Side-chain swaps in a minibinder against an AlpA family regulator

The target was an AlpA family phage regulatory protein from Colwelliaceae. Its binding site combined a hydrophobic patch, lying mostly on a helix, with a neighboring serine and several positively charged side chains. The binder was a 77-residue minibinder.

Target sequence: MNTYQVKQQPRILRRPEVLELTGWSKSTLYNRIEAQHFIKPISLGLRSIGFVSSEVNAVLNAMIQEKSPEQIKQLVQELINQRTKAA

Starting binder sequence: QSRPERVGEFLANRFMPNSSDEQREEFISDFVEAVRDARGVAPDPYVVAINDAAFFGGFSDEFIAEMRDAYRAYARQ

Co-folded model of the target and the binder:
Amino acid sequence: MNTYQVKQQPRILRRPEVLELTGWSKSTLYNRIEAQHFIKPISLGLRSIGFVSSEVNAVLNAMIQEKSPEQIKQLVQELINQRTKAA
Amino acid sequence: QSRPERVGEFLANRFMPNSSDEQREEFISDFVEAVRDARGVAPDPYVVAINDAAFFGGFSDEFIAEMRDAYRAYARQ
Repeated sequence: MNTYQVKQQPRILRRPEVLELTGWSKSTLYNRIEAQHFIKPISLGLRSIGFVSSEVNAVLNAMIQEKSPEQIKQLVQELINQRTKAA
Repeated sequence: QSRPERVGEFLANRFMPNSSDEQREEFISDFVEAVRDARGVAPDPYVVAINDAAFFGGFSDEFIAEMRDAYRAYARQ
């Protein structure tokens, strides 16, 4: 059964949780996002940000698979492009 | 009070006057930590720290550029 109502709902991860998942410092997380080696967060309004869990997981899986920096950058670009496409 | 803390407070006072105390404190803390992490690694630790702290503070790229310009003016004094 694959109705959108039974799909896992998007989960938003805040920065402390992402730091815990990766073991990175705040500065490391920033530097990786700037280099497109990790997914950038989304705006939650009022200068609040969060990360989409499925996107974080996709990048983590690519890192586990030992994808090259160029492959991870391409994945990040595709994930961002998918944000603007209809489901 | 250290120089990173003074600069962080300057930026928060100028660019975050209507933000909550919690948001201002988080920005200053992130900024100070980022300056510390960038020393000896980056040629301009304060600029790197502005980019880092303001990014996680949810500021737009245009607004972050204004913060950098204000810092440069501050630093010339």

In the starting model, binder helix 3 laid F55 and F56 on the patch formed by target L29, Y30, I33 and P41. Acidic residues on binder helix 2 paired with target R15 and K26, and binder F59 rested against target R47. Every verdict on binding came from assessing predicted structures, so structures and outcomes alike were computed, not measured. Each variant was made from and compared with the reference, the best design up to that point.

For the binder carrying D52E, predicted association with the target was strongly favored over the starting design. The aspartate on helix 3 had only packed against target Y30. Glutamate kept that contact, packed against target S27 too, and formed hydrogen bonds to the serine's side chain and backbone. Meanwhile, binder D37 lost its hold on S27, and binder F56 its packing on target I33. Since the charge was unchanged, the gain probably came from the reach of the extra methylene group. This variant became the reference.

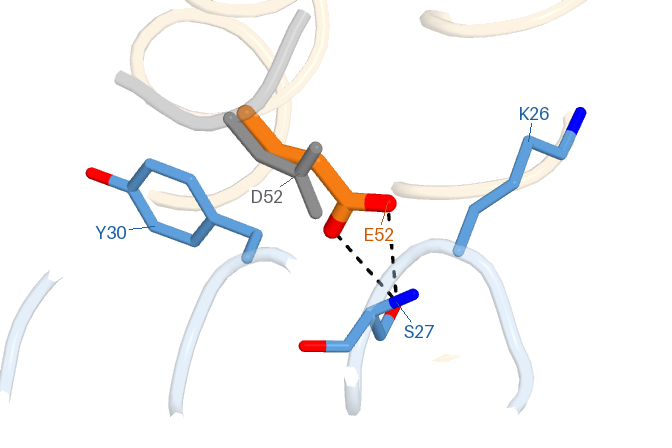
D52E is shown near target K26, S27 and Y30, with the old side chain in gray, the new one in orange and target residues in blue. These views use one predicted model apiece and draw its polar contacts as dashes; the text goes by what most predictions agree on, which may be fewer bonds.

With E33D and F63E, the binder was predicted to hold the target more firmly. At position 33 on helix 2, the shorter acid kept the salt bridge to target K26 and added packing against it. On helix 4, a phenylalanine that had only grazed target R47 gave way to a glutamate that formed a salt bridge with it. Both acids suited the basic surface, but their contributions could not be separated. Both were carried forward in the new reference.

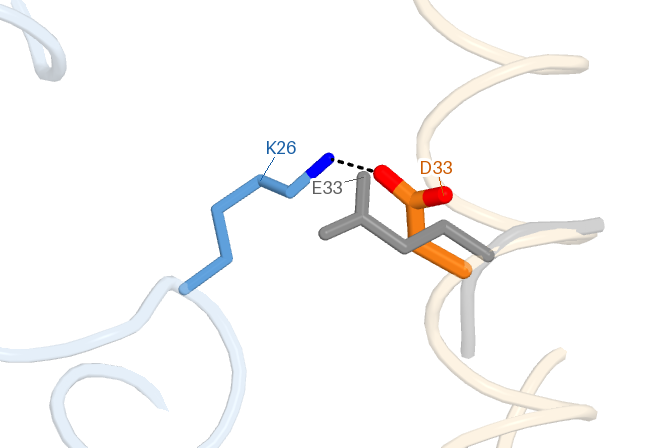
E33D is shown beside target K26.

The prediction for F55P was that it would make binding much weaker. The phenylalanine had lain against target Y30, I33 and P41, whereas proline only brushed Y30 and I49. Binder E52 also lost part of its hold on target S27, although binder F56 regained target I33. Proline offers little surface and lacks the amide hydrogen that a helix uses, so both lost packing and a disturbed helix 3 were plausible causes. The swap was dropped.

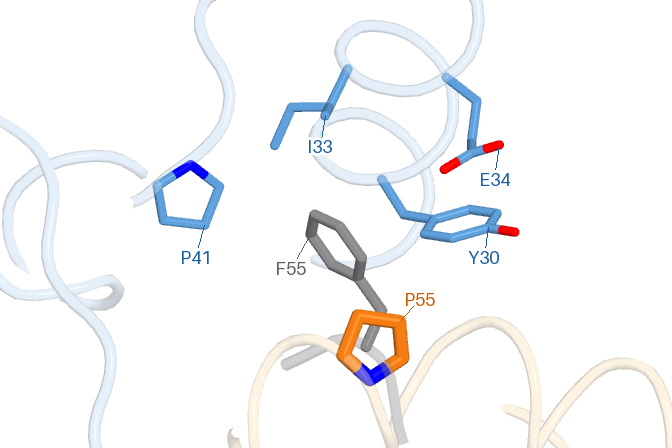
F55P is shown with target Y30, I33, E34 and P41.

G57Q and G58A, when placed in the reference, seemed inconsequential for predicted binding. Binder position 57 remained at the fringe of target R47. In the following loop, A58 gained packing and a backbone hydrogen bond with that arginine, yet these contacts brought no clear benefit, and the reference stood.

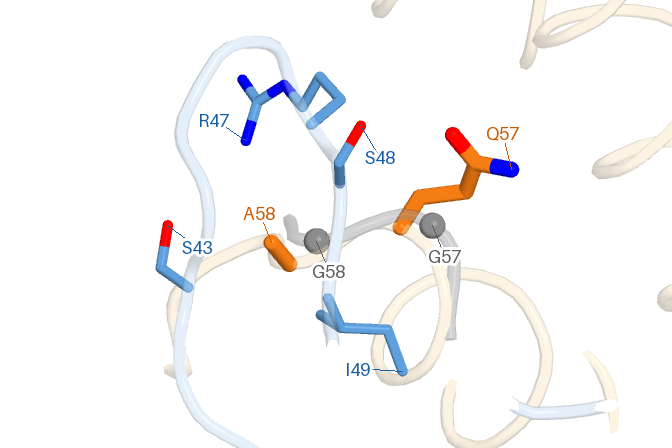
G57Q and G58A are shown with target S43, R47, S48 and I49.

The binder bearing D37S and E52H was expected to stick to the target less well than the reference. Binder position 37 hardly met target S27 before or after. Histidine packed against target K26, S27 and Y30 but lacked the glutamate's hydrogen bonds to S27. That loss was the likelier cause, though neither swap was tested alone. Neither was kept.

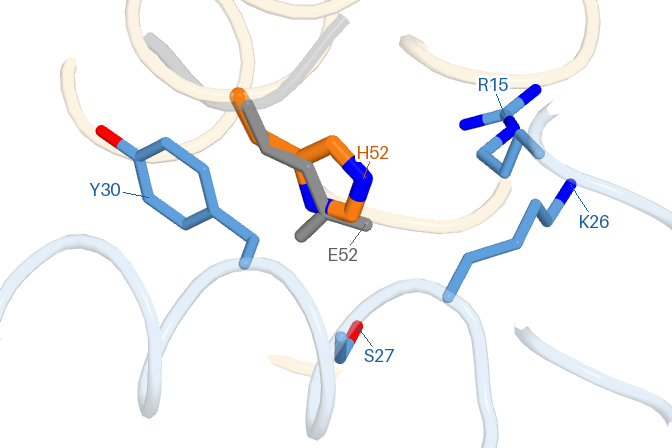
E52H is shown with target R15, K26, S27 and Y30.

For the binder carrying F56L, modelled association was disfavored relative to the reference. The aromatic ring had spanned target R15, L29 and Y30, while leucine retained only R15. Hydrophobic character alone was apparently not enough without the ring's reach and broad face, and phenylalanine stayed.

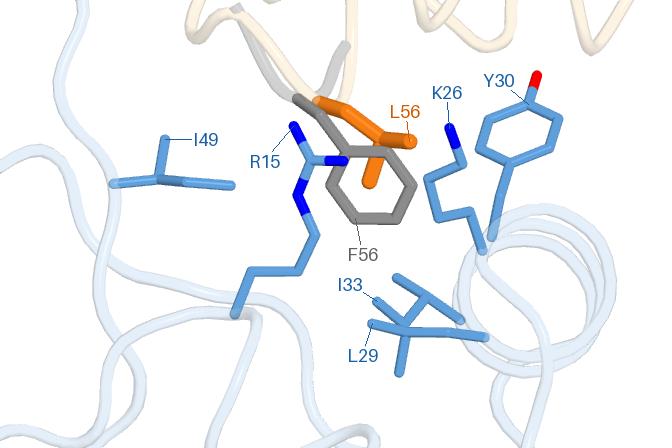
F56L is shown among target R15, K26, L29, Y30, I33 and I49.

With F56Q, the binder was computed to hold the target far less firmly. Like leucine, glutamine kept target R15 and lost L29 and Y30, so the contacts alone did not explain the larger penalty. A polar amide is costly to strip of water, which may have made it a poorer match for this hydrophobic patch. The swap was discarded.

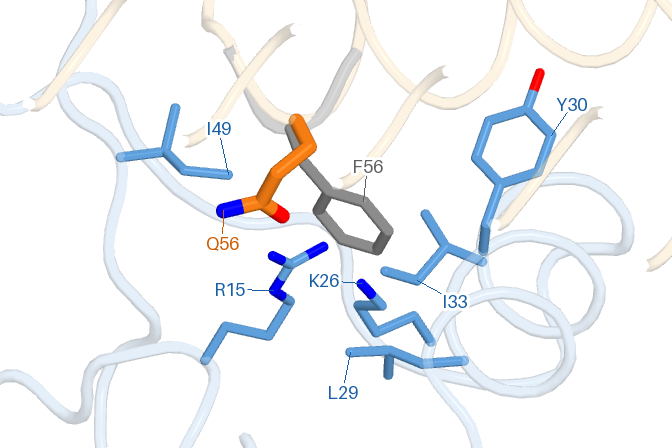
F56Q is shown among target R15, K26, L29, Y30, I33 and I49.

According to the prediction, Q23D would leave binding about the same. The glutamine on helix 2 had formed a hydrogen bond to the backbone of target L46. Aspartate made no lasting contact, while binder D37 gained packing against target S27. The lost bond appeared dispensable, and the reference was unchanged.

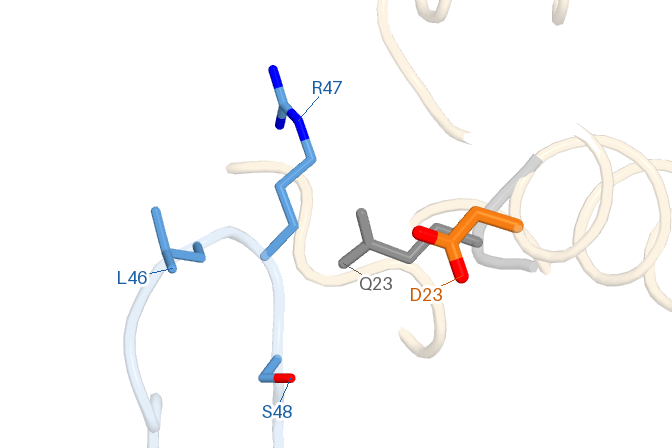
Q23D is shown with target L46, R47 and S48.

E52D and F56Q, when placed in the reference, seemed highly unfavorable to predicted binding. The original residues had engaged target R15, S27, L29 and Y30, but this variant could not be placed reliably on the target, so its contacts were unknown. The result agreed with the earlier single comparisons, in which D52 and Q56 had each been much the poorer choice. The pair was dropped.

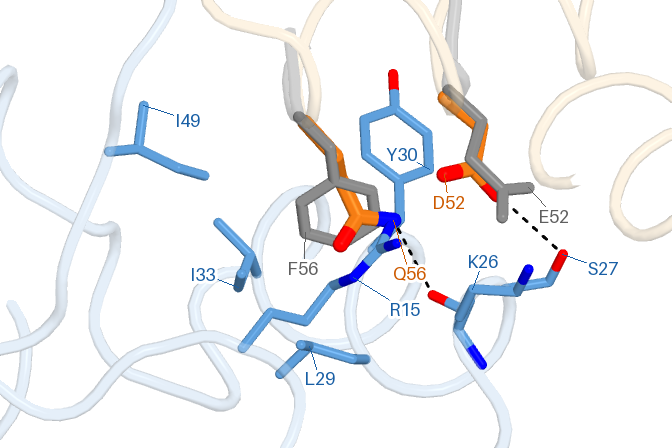
E52D and F56Q are shown with target residues including R15, S27, L29 and Y30.

The binder bearing E52Q and G57S was predicted to stick about as well as the reference. Glutamine preserved the packing on target S27 and Y30 and a hydrogen bond to the serine, though not the one to its backbone. Binder S57 merely skimmed target R47 and S48. Because glutamine is neutral but as long as glutamate, the result suggested that length and polarity mattered more than negative charge at position 52. The reference was retained.

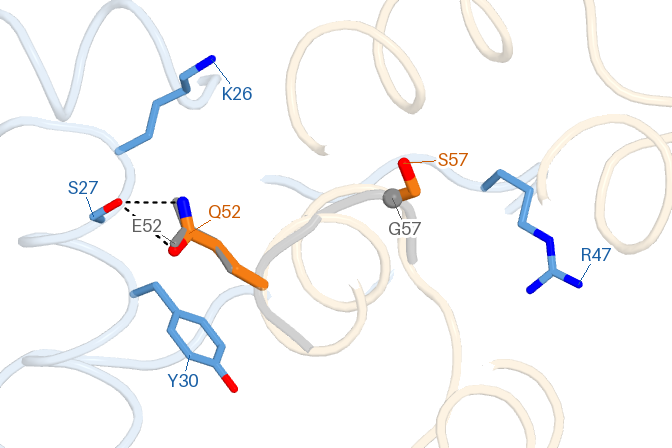
E52Q and G57S are shown with target K26, S27, Y30 and R47.

For the binder carrying E52R and G57W, computed association was strongly disfavored. Arginine lost the glutamate's contacts with target S27 and Y30 and only grazed N31 and E34. The tryptophan and binder M16 both packed against target R47, suggesting a shifted pose. A long cation near a basic surface, a bulky ring in place of glycine, or both could have been responsible. Neither swap was kept.

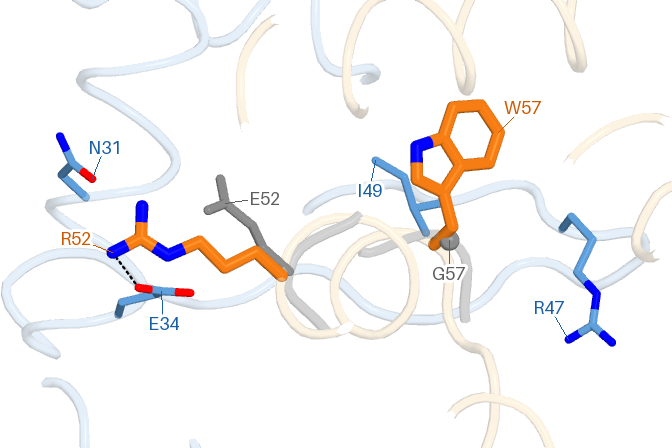
E52R and G57W are shown with target N31, E34, R47 and I49, with the old binder overlaid on the new pose.

With A49G, the modelled binder held the target about as firmly as before. Neither residue made steady contact with the target from this spot on helix 3. Glycine tends to loosen helices, but no clear cost appeared here, and the reference kept its alanine.

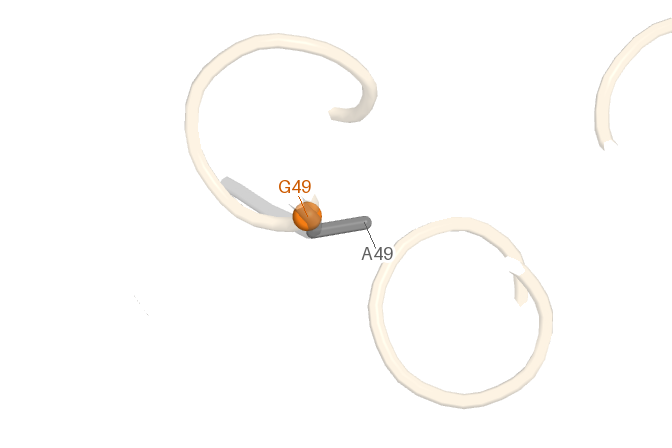
A49G is shown with no target residue close enough to be drawn.

On the next prediction, D37E and E52Q would make little difference to binding. Binder Q52 still packed against target S27 and Y30, this time without hydrogen bonds, while the lengthened binder E37 formed one to S27. The new bond may have offset the loss, or packing by a side chain of suitable length may have sufficed. The reference stood.

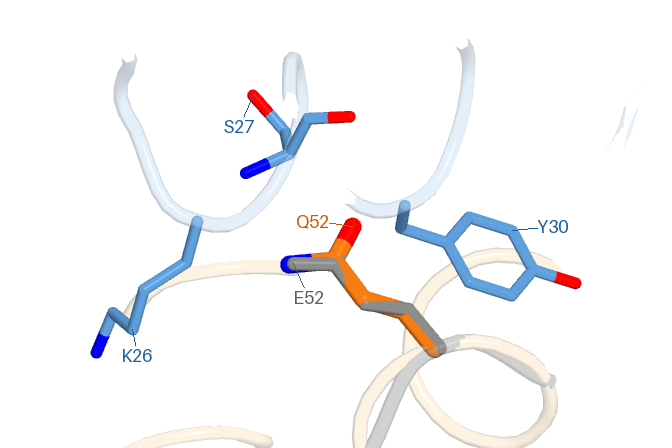
E52Q is shown with target K26, S27 and Y30.

E26L, when placed in the reference, appeared inconsequential for computed binding. The glutamate's salt bridge to target R15 was reduced to a glancing contact from leucine. Binder D30 also paired with that arginine, which may explain why the loss was tolerated. The swap was not carried forward.

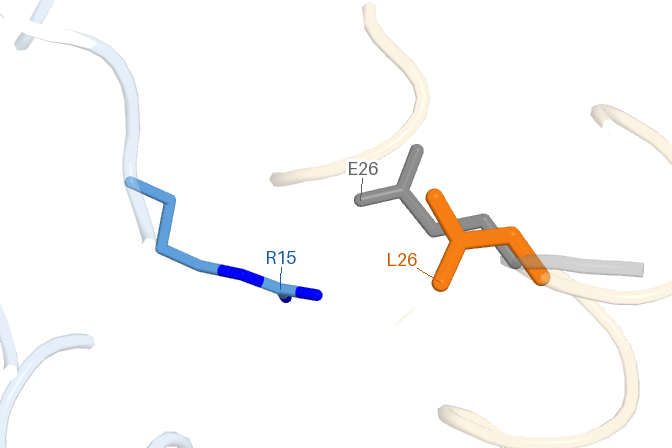
E26L is shown beside target R15.

The binder bearing D33Y and F55L was expected to stick less well than the reference. Tyrosine gave up the salt bridge and packing with target K26 and scarcely reached S27. Leucine kept target Y30 and I33 but lost P41. Either loss could have mattered, and both swaps were dropped.

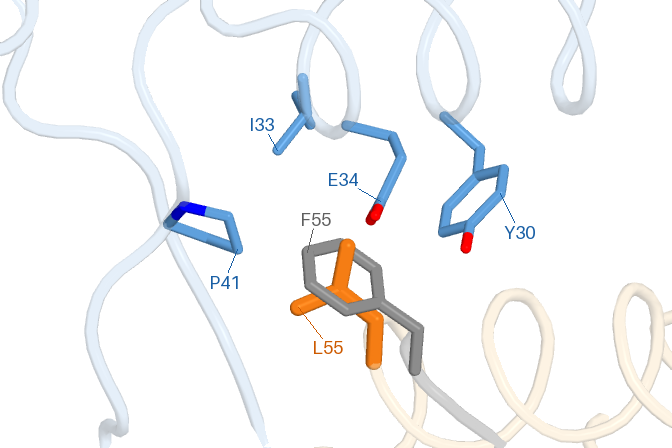
F55L is shown with target Y30, I33, E34 and P41.

For the binder carrying D37E alone, predicted association was on par with the reference. The longer acid turned a marginal contact with target S27 into a hydrogen bond. Binder E52 already engaged that serine, so another partner perhaps added little, and the reference remained in place.

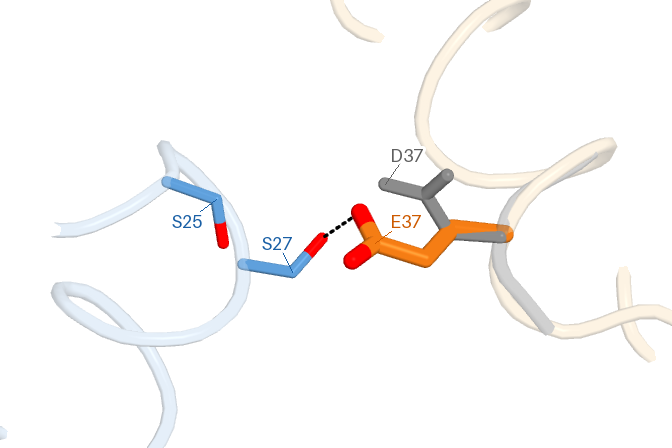
D37E is shown with target S25 and S27.

The best design overall therefore carried E33D, D52E and F63E. It had a confidently modelled interface and was predicted to bind far better than the start.

Final binder sequence: QSRPERVGEFLANRFMPNSSDEQREEFISDFVDAVRDARGVAPDPYVVAINEAAFFGGFSDEEIAEMRDAYRAYARQ

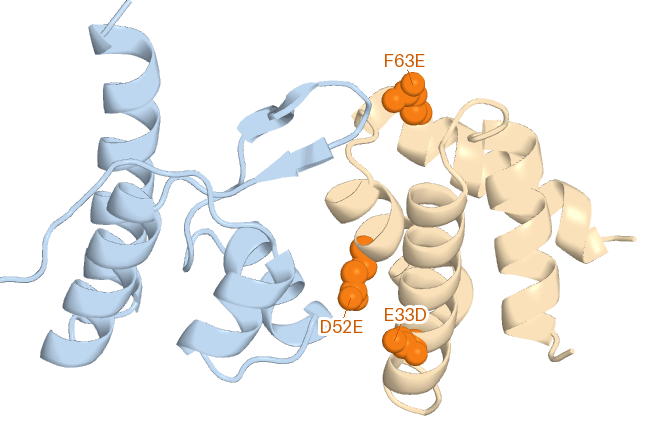
The whole final complex is shown with the target in pale blue, the binder in pale orange and the side chains changed by E33D, D52E and F63E as orange spheres.

Against this target, the predictions favored an interface centered on binder helix 3. They preferred phenylalanine at positions 55 and 56, covering the patch around target Y30, and a polar side chain long enough to reach target S27 at position 52, where glutamate served and glutamine appeared comparable. Around this center, the favored design set acids at binder positions 30, 33 and 63 against target R15, K26 and R47, although none of these was tested alone. Binder positions 23, 26, 37 and 49 tolerated the single swaps tried. The predictions argued against proline at 55, leucine or glutamine at 56, and aspartate at 52. Paired swaps also cast doubt on histidine or arginine at 52, tryptophan at 57, tyrosine at 33 and leucine at 55.